# A minibinder against a Bacteroidota tRNA (guanine-N(7)-)-methyltransferase

The surface that the binder covers on this tRNA (guanine-N(7)-)-methyltransferase from Bacteroidota is built largely from an N-terminal helix and neighbouring loops. Lysines and arginines lie among exposed hydrophobic side chains and a few acids. The binder, a 63-residue miniprotein, meets them with two helices and adjoining loops.

Target sequence: MAKRKKKQFAENKLFDHVIEPSFSEILNKKHELIGKWHQEVFKNDNPIVLELGCGKGEYSVGLGRKYPEKNFLGVDIKGNRIWRGAKTVHEEGLNNVAFLRSKVDFIDRFFAPDEVSEIWLTFSDPQPKKPRKRLTSDKYLDFYKGFLKKDGLIHLKTDNRLLFNYTLEQIQKHKFTLHFRSFDIYHEWDSIPSEMQKQLEIKTYYEQLFMGKGFRINYLCFSM

Starting binder: MKLKFKDEKERLMFLEYMFDVAEDSKDYEDFYLDLEQIGVVSDFDSEEEIKEYYKEFKELQNR

The predicted pose of the binder on its target:
């Protein structure tokens, strides 16, 4: 309902942990926060972990609870989705979780070299007909190279085997380092290192929906 | 359109952004609110122009 959405947008503007650049701020220039996320947003030197396509923010919030020694930034184009996670952060008083409302195509406008330590791609659109729009395509990998720390981890968690296989092909094509892969993390759970289990056990609304339909949850961890 | 683009690449980036917003929008009212959120409503000549883009985007999506 439009009334509910308007209230959510208005509330987002009151949250210090929600960054909402206008289109004109980023169309042809770098955003003012470039190189300043530690200083201006998180107010510490802890590693910044980026979630691209965060939706309701369940993963960024979940990781933020588990890892107070890391900072989490969830990115999504839709303010009403971000609102759910931003509201939770506000209600729980989390100091290490923030949100950026932006299209991922502008992600290179926000971060200086080495400013981001890890990237999570959680249930991103597999784009079956448009491979160039996949978040592990050459286009987006080039964006990540511009700001991800050397040997920084990229995590892919997905219900979609096409996207999983595509990303494996990308890792091979570019000679990236594959650190871990699982075709079905919950079937292989006992063989997954406990630290990785801690990260993977977070469940989103969409993950629970897909599991209810019998989809397997795939996972890749690699570095460029 | 009031927004001036440096080149065709920027114009296509803008239109692709609007197309993606329309794909996720429930109806025209929802699309308009999303455009307000991202701060681009004033970049169009009128609401009529916005409606025309919405209709065109939904026709192309045929979903």
């Amino acid at each position: 309902m439009a009334k509910r959405k308007k209230k959510q947008f208005a509330e987002n503007k009151l949250f210090d942990h929600v960054i909402e650049p206008s289109f004109s701020e980023i169309l042809n220039k770098k955003h003012e926060l470039i190189g300043k996320w530690h200083q201006e947003v998180f107010k510490n030197d802890n590693p910044i972990v980026l979630e691209l396509g965060c939706g309701k923010g369940e993963y960024s919030v979940g990781l933020g609870r588990k890892y107070p020694e890391k900072n989490f930034l969830g990115v999504d184009i839709k303010g009403n989705r971000i609102w759910r996670g931003a509201k939770t952060v506000h209600e729980e008083g989390l100091n290490n979780v923030a949100f950026l409302r932006s299209k991922v195509d502008f992600i290179d406008r926000f971060f200086a070299p080495d400013e981001v330590s890890e990237i999570w791609l959680t249930f991103s659109d597999p784009q079956p007909k448009k491979p160039r729009k996949r978040l592990t395509s050459d286009k987006y990998l080039d964006f990540y190279k511009g700001f991800l720390k050397k040997d920084g981890l990229i995590h892919l968690k997905t219900d979609n085997r096409l996207l999983f296989n595509y990303t494996l092909e990308q890792i091979q094509k570019h000679k990236f380092t594959l650190h871990f892969r699982s075709f079905d993390i919950y079937h292989e759970w006992d063989s997954i290192p406990s630290e990785m289990q801690k990260q993977l056990e977070i469940k989103t609304y969409y993950e629970q929906l897909f599991m209810g339909k019998g989809f397997r949850i795939n996972y890749l961890c690699f570095s460029m | 359109m009031k927004l001036k683009f440096k080149d065709e690449k920027e114009r296509l980036m803008f239109l692709e952004y609007m197309f993606d917003v329309a794909e996720d929008s429930k109806d025209y009212e929802d699309f308009y609110l999303d455009l307000e959120q991202i701060g681009v409503v004033s970049d169009f000549d009128s609401e009529e122009e916005i409606k025309e883009y919405y209709k065109e985007f939904k026709e192309l999506q045929n979903r």

All structures and binding outcomes here are computed rather than measured. Each round applies several swaps to the binder and compares the result with the running best, initially the starting design.

## Round 1: Phe14→Leu/Ser25→Tyr/Asp34→Gln/Val40→Trp

Binder Phe14 and Val40 rest against target Phe23. Binder Asp34 forms salt bridges with target Lys5 and Lys78, and Ser25 grazes the latter.

The variant is annotated as sharply lowering predicted affinity. It has no reliable placement on the target. Neutralizing the acid while reshaping two partners of Phe23 may cost both charge pairing and fit.

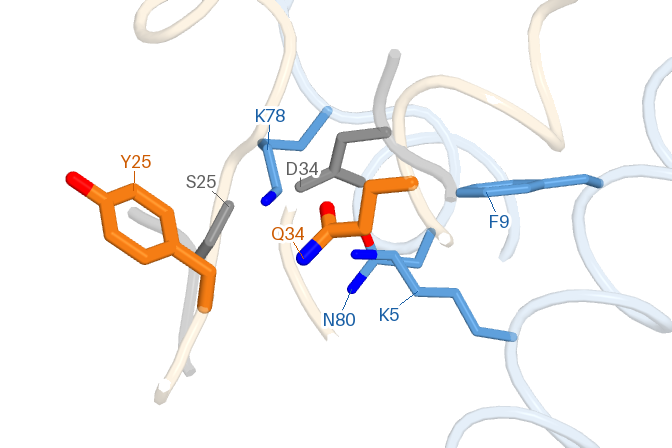
Asp34→Gln and Ser25→Tyr, laid onto the earlier design's pose near target Lys5 and Lys78, with old side chains gray, new ones orange and target residues blue. Dashes in these pictures mark polar contacts in a single prediction; the description keeps to bonds found in a majority of the models.

## Round 2: Glu16→Val/Asp30→Lys/Gln37→Met/Ile38→Leu

Binder Glu16 lies near the like charge of target Asp105, and Asp30 pairs with target Lys5. Binder Gln37 touches target Phe9 and Arg101 and hydrogen-bonds to Glu20, Gly79 and Arg101. Its neighbour Ile38 leans on Arg101 and shares a backbone hydrogen bond with target Phe23.

The affinity prediction is a steep decline from the running best. The binder's position becomes uncertain. Placing a lysine opposite Lys5 and removing the amide at 37 plausibly outweigh any relief of repulsion near Asp105.

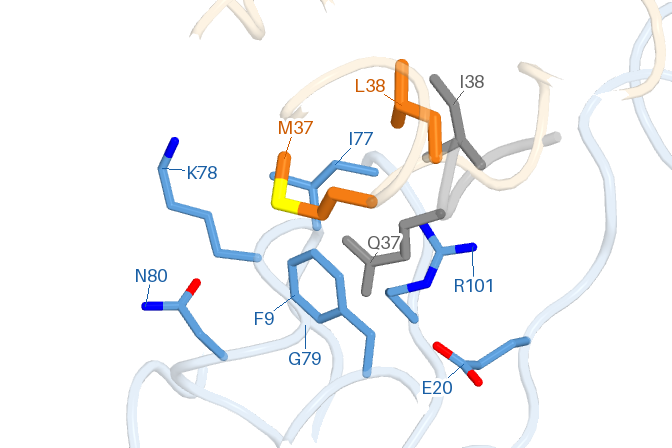
Gln37→Met and Ile38→Leu near target Phe9, Glu20 and Arg101.

## Round 3: Phe14→Tyr/Glu29→Val/Gln37→Met/Ile38→Met

Binder Phe14 contacts target Phe23, while Glu29 brushes target Ala2. Further along the second helix, Gln37 and Ile38 both lie against target Arg101.

These swaps seem to hurt predicted binding badly. No dependable complex emerges. Methionine has roughly glutamine's reach but lacks its hydrogen-bonding amide, which may contribute.

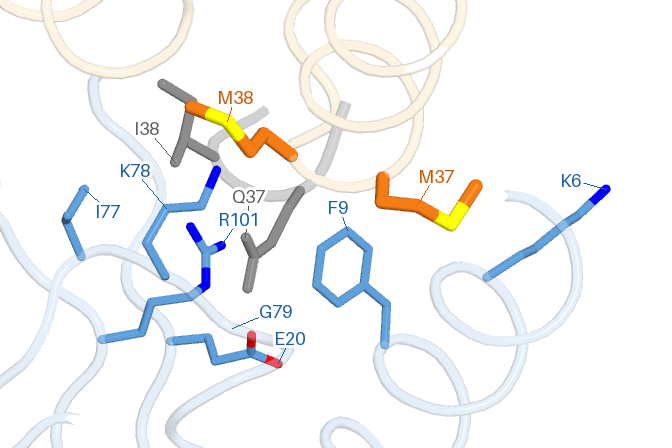
Gln37→Met and Ile38→Met beside target Phe9, Glu20 and Arg101.

## Round 4: Leu33→Phe/Gln37→Leu/Asp45→Glu

Binder Leu33 nestles against target Ala2, Lys5 and Lys6, and Gln37 bonds to target Glu20 and Gly79. The binder's loop residue Asp45 has no lasting contact.

With these swaps in place, binding is predicted to be far weaker than for the running best. The pose is unresolved. Leucine cannot replace the amide's hydrogen bonds, although the other swaps may share responsibility.

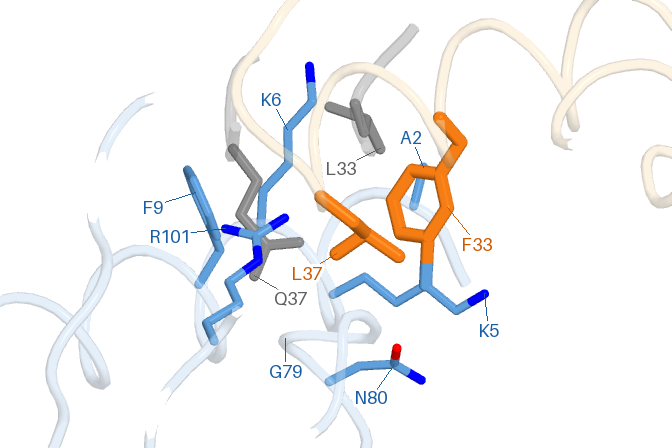
Gln37→Leu and Leu33→Phe with target Ala2, Lys5, Lys6 and Phe9.

## Round 5: Asp20→Trp/Gln37→Trp/Val40→Met

Asp20, on the binder's first helix, bridges target Lys103 and Lys133. Binder Gln37 sits against target Phe9 and Arg101, and Val40 against target Phe23.

This variant is annotated as strongly affinity-lowering in the prediction. Its contacts cannot be assigned with confidence. The two bulky indoles probably sacrifice polar interactions and may crowd the interface.

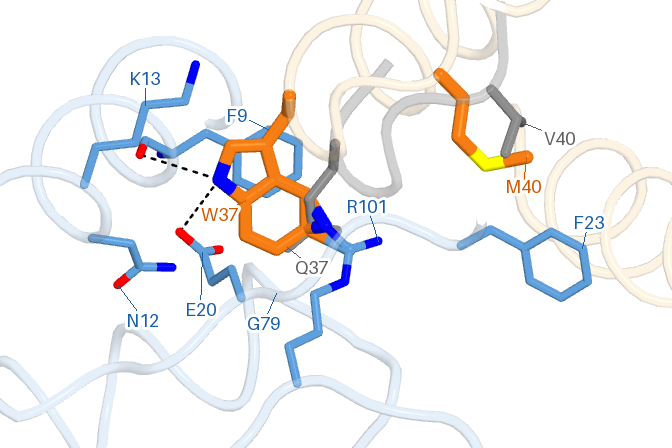
Gln37→Trp and Val40→Met near target Phe9, Glu20 and Phe23.

## Round 6: Glu10→Gln/Asp30→Glu/Leu33→Glu/Asp34→Glu

Binder Glu10 touches target Leu27. Binder Asp30, Leu33 and Asp34 gather around target Lys5, with Asp34 also reaching target Lys78.

Computed affinity shows a large decline from the running best. No convincing pose is found. Although the target is basic here, glutamate may be a poor substitute for leucine's nonpolar packing, especially among other acids.

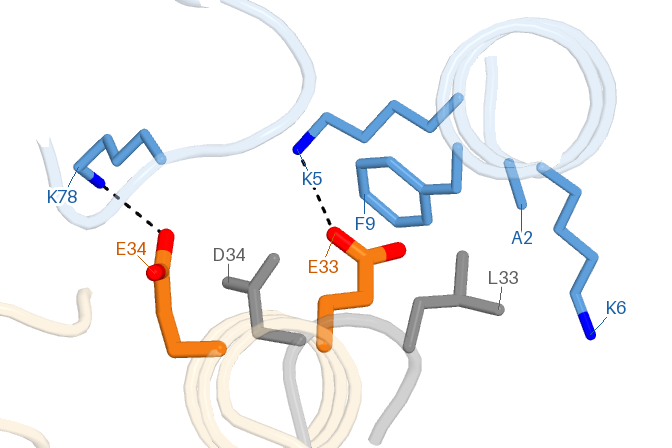
Leu33→Glu and Asp34→Glu facing target Ala2, Lys5, Lys6 and Lys78.

## Round 7: Leu3→Ile/Lys26→Glu/Gln37→Asn/Asp43→Asn

In the binder's loops, Leu3 touches target Phe23, Lys26 skims target Met1, and Asp43 has no regular partner. Binder Gln37 holds its hydrogen bonds beside target Phe9.

The combination seems to help predicted binding, and all four swaps pass into the new running best. Binder Glu26 settles against Met1, Asn37 keeps only the Phe9 contact, and Ile3 loses steady touch with Phe23. Elsewhere, binder Val21 meets target Ile77, and binder Glu23 approaches the like charge of target Asp125. An acid at 26 may suit the target's basic N-terminus, and asparagine preserves an amide, but neither effect is isolated.

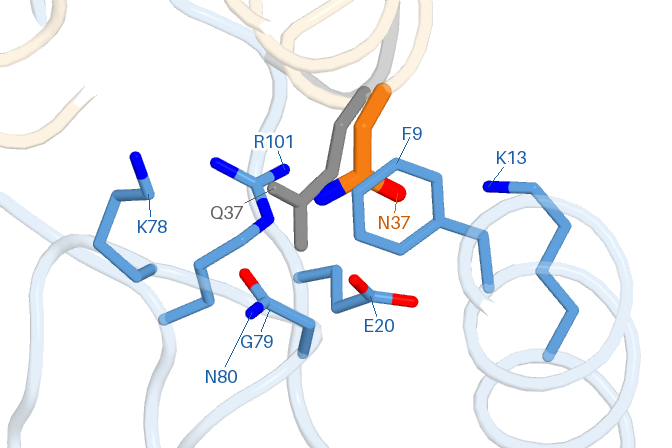
Gln37→Asn among target Phe9, Glu20, Gly79 and Arg101.

## Round 8: Phe14→Val/Tyr17→Glu/Ser25→Trp/Asp30→Glu

Binder Tyr17 spans target Phe23, Ile77, Lys103 and Phe106, with Phe14 joining it at Phe23. Binder Ser25 lightly meets target Lys78, and Asp30 pairs with target Lys5.

With these changes, modelled binding is much weaker than for the running best. The binder has no well-defined position. Removing two aromatic rings from the first helix probably leaves the hydrophobic patch poorly covered.

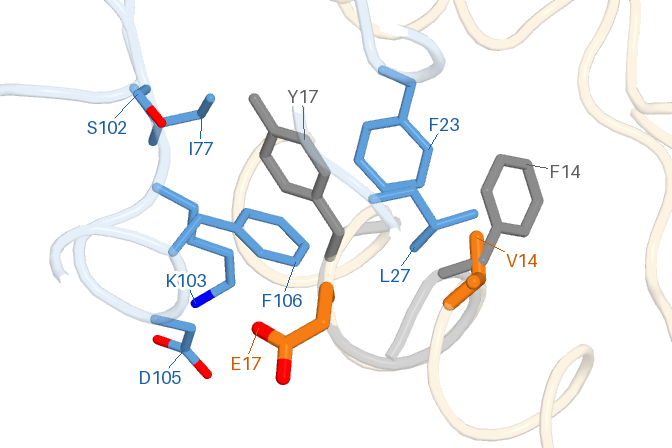
Tyr17→Glu and Phe14→Val opposite target Phe23, Ile77, Lys103 and Phe106.

## Round 9: Met18→Ile/Ala22→Ser/Asn62→Gly

Met18 and Ala22 lie in the binder's first helix, and Asn62 in its C-terminal tail. None consistently touches the target.

The variant is annotated as greatly enhancing predicted affinity and becomes the running best, with all three swaps carried forward. The new residues also lack steady contacts, but others shift. Binder Val21 gains a backbone hydrogen bond to target Lys78, while binder Asp24 trades its packing and backbone bond with that lysine for a salt bridge. Binder Glu29 settles on target Ala2, and Glu23 leaves target Asp125. A subtle reseating of the helix is possible, though the contacts do not explain so large a gain.

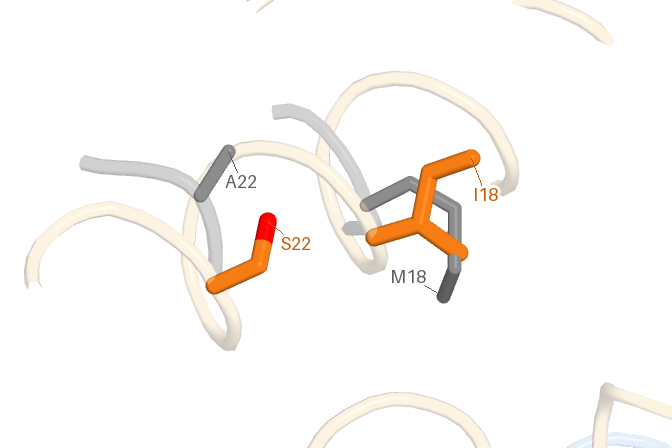
Met18→Ile and Ala22→Ser, with no target residue close enough to be drawn.

## Round 10: Glu26→Lys/Asn37→Ile/Asn43→Asp

Binder Glu26 rests on target Met1, and Asn43 just reaches target Phe23. In the running best, binder Asn37 touches target Phe9, hydrogen-bonds to Glu20 and makes a backbone bond to Arg101.

The affinity prediction is a severe drop from the running best. Lys26 still touches Met1, and Ile37 keeps Phe9 and Arg101 but loses Glu20. Target Lys78 loses its bonds to binder Val21 and Asp34, though binder Asp24 gains target Arg81. The missing amide and a positive charge near the basic N-terminus are both plausible causes.

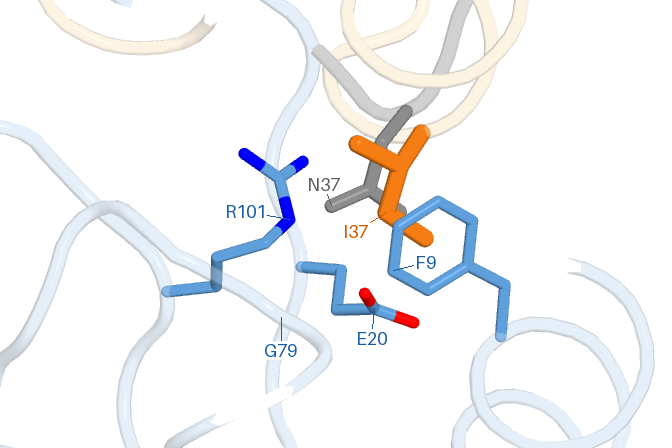
Asn37→Ile beside target Phe9, Glu20, Gly79 and Arg101.

## Round 11: Met13→Ile/Tyr17→Gln/Asp20→Asn/Val21→Thr

Along the binder's first helix, Met13 touches target Phe106, Asp20 pairs with target Lys103, and Val21 meets target Ile77. Binder Tyr17 contacts all three and target Phe23.

The swaps seem to do great harm to predicted binding. No trustworthy pose remains, probably because one helix face loses its central ring, a charge and nonpolar surface together.

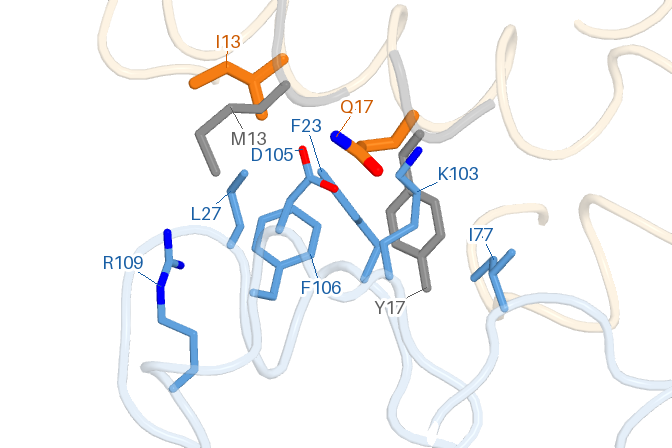
Tyr17→Gln and Met13→Ile near target Phe23, Ile77, Lys103 and Phe106.

## Round 12: Ile18→Val/Ser25→Ile/Asn37→Leu

Binder Ile18 and Ser25 have no persistent partners, whereas Asn37 engages target Phe9, Glu20 and Arg101.

With this set in place, expected binding is far weaker than for the running best. The placement is again uncertain. Loss of the amide is the most visible explanation, but an indirect effect from 18 or 25 is also possible.

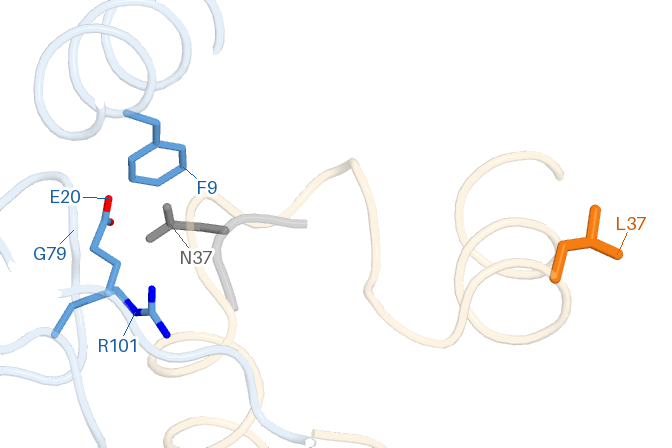
Asn37→Leu, laid onto the earlier design's pose, with target Phe9, Glu20 and Arg101.

## Round 13: Met13→Gln/Val21→Met/Asn37→Tyr/Ile38→Ser

Binder Met13 and Val21 cover target Phe106 and Ile77, respectively. Binder Asn37 bonds to target Glu20, and Ile38 engages target Phe23 and Arg101.

The variant is annotated as heavily reducing computed affinity. Yet Tyr37 makes broad contact, including hydrogen bonds to target Asn12 and Glu20, while Met21 keeps Ile77 and Ser38 bonds to Arg101. Against this, Gln13 only grazes Phe106, and Phe23 loses both its backbone bond and its contact with binder Val40. The new contacts apparently cannot repay the losses around these aromatics.

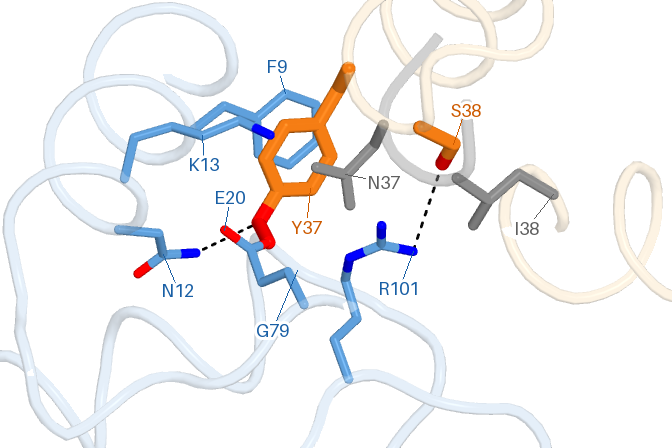
Asn37→Tyr and Ile38→Ser with target Phe9, Asn12, Glu20 and Arg101.

## Round 14: Glu26→Lys/Leu33→Phe/Asn37→Leu/Ile38→Phe

Binder Glu26 touches target Met1, and Leu33 meets target Ala2 and Lys6. Binder Asn37 and Ile38 hydrogen-bond to target Glu20 and Phe23, respectively.

Predicted affinity declines from the running best. Both hydrogen bonds disappear: Leu37 now lies against target Lys5, Lys6 and Phe9, and Phe38 against Phe9 and Arg101. Phe33 retains only Ala2, Lys26 leaves Met1, and binder Tyr17 loses target Phe106. Nonpolar packing may compensate in part, but seemingly not in full.

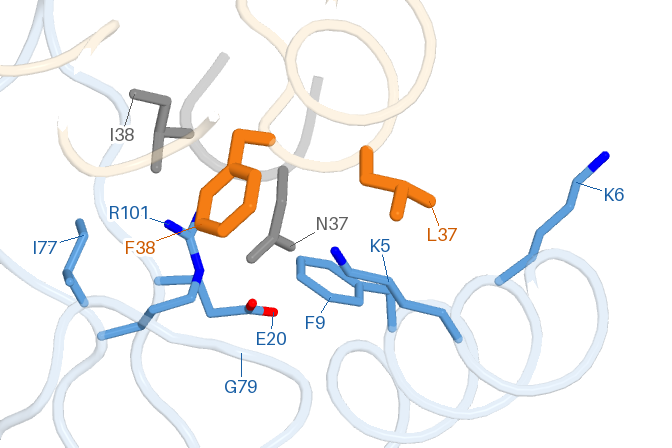
Asn37→Leu and Ile38→Phe near target Lys5, Lys6, Phe9 and Arg101.

## Round 15: Val21→Trp/Asp30→Glu/Asn37→Glu/Ile38→Ser

Binder Val21 touches target Ile77, and Asp30 pairs with target Lys5. Binder Asn37 bonds to target Glu20, while Ile38 holds target Phe23 and Arg101.

With these swaps, predicted binding is much weaker than for the running best. Glu30 keeps its salt bridge, and Glu37 gains one with target Lys13 but sits near the negative Glu20. Trp21 reaches Ile77 and Arg101, binder Tyr17 loses Ile77, and Ser38 disengages. Charge repulsion and disturbed packing probably both contribute.

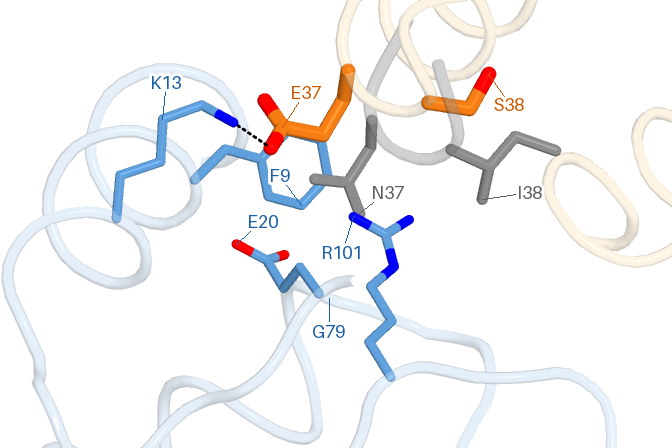
Asn37→Glu and Ile38→Ser beside target Lys13, Glu20 and Arg101.

## The resulting design

The overall best comes from round 9 and is predicted to bind far better than the start. It carries Leu3→Ile/Met18→Ile/Ala22→Ser/Lys26→Glu/Gln37→Asn/Asp43→Asn/Asn62→Gly, and its interface is modelled with confidence.

Final binder: MKIKFKDEKERLMFLEYIFDVSEDSEDYEDFYLDLENIGVVSNFDSEEEIKEYYKEFKELQGR

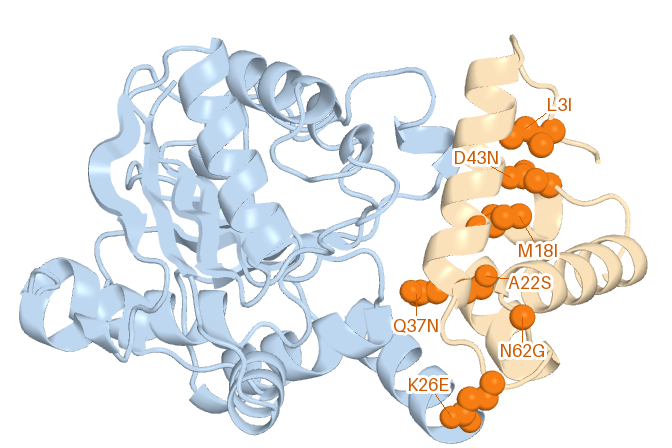
The whole final complex, with the target pale blue, the binder pale orange and side chains that differ from the start as orange spheres.

## What this target wants from a binder

The predictions favor hydrophobic cover for target Phe23, Ile77 and Phe106. Aromatic Tyr17 is the binder's centrepiece, supported by Phe14 and the nonpolar Ile3, Met13, Val21 and Val40. They also favor acids facing the target's lysines: binder Asp20 at Lys103, Asp24 at Lys78, Asp30 at Lys5, and Asp34 between the last two.

Against the target's N-terminus, the favored binder offers Glu26, Glu29 and an aliphatic Leu33. At 37 it has a neutral amide that can touch target Phe9 and hydrogen-bond to Glu20. At 38 it has an isoleucine that rests on target Arg101 while its backbone bonds to Phe23. Positions without direct contact also deserve attention, since the largest predicted gain comes from a group of them.

The predictions disfavor designs that strip aromatics from the first helix, neutralize or reverse the paired acids, shrink Ile38 to serine, or put a hydrophobic, aromatic or acidic residue at 37. Because every swap is tested alongside others, these preferences remain inferences about individual positions.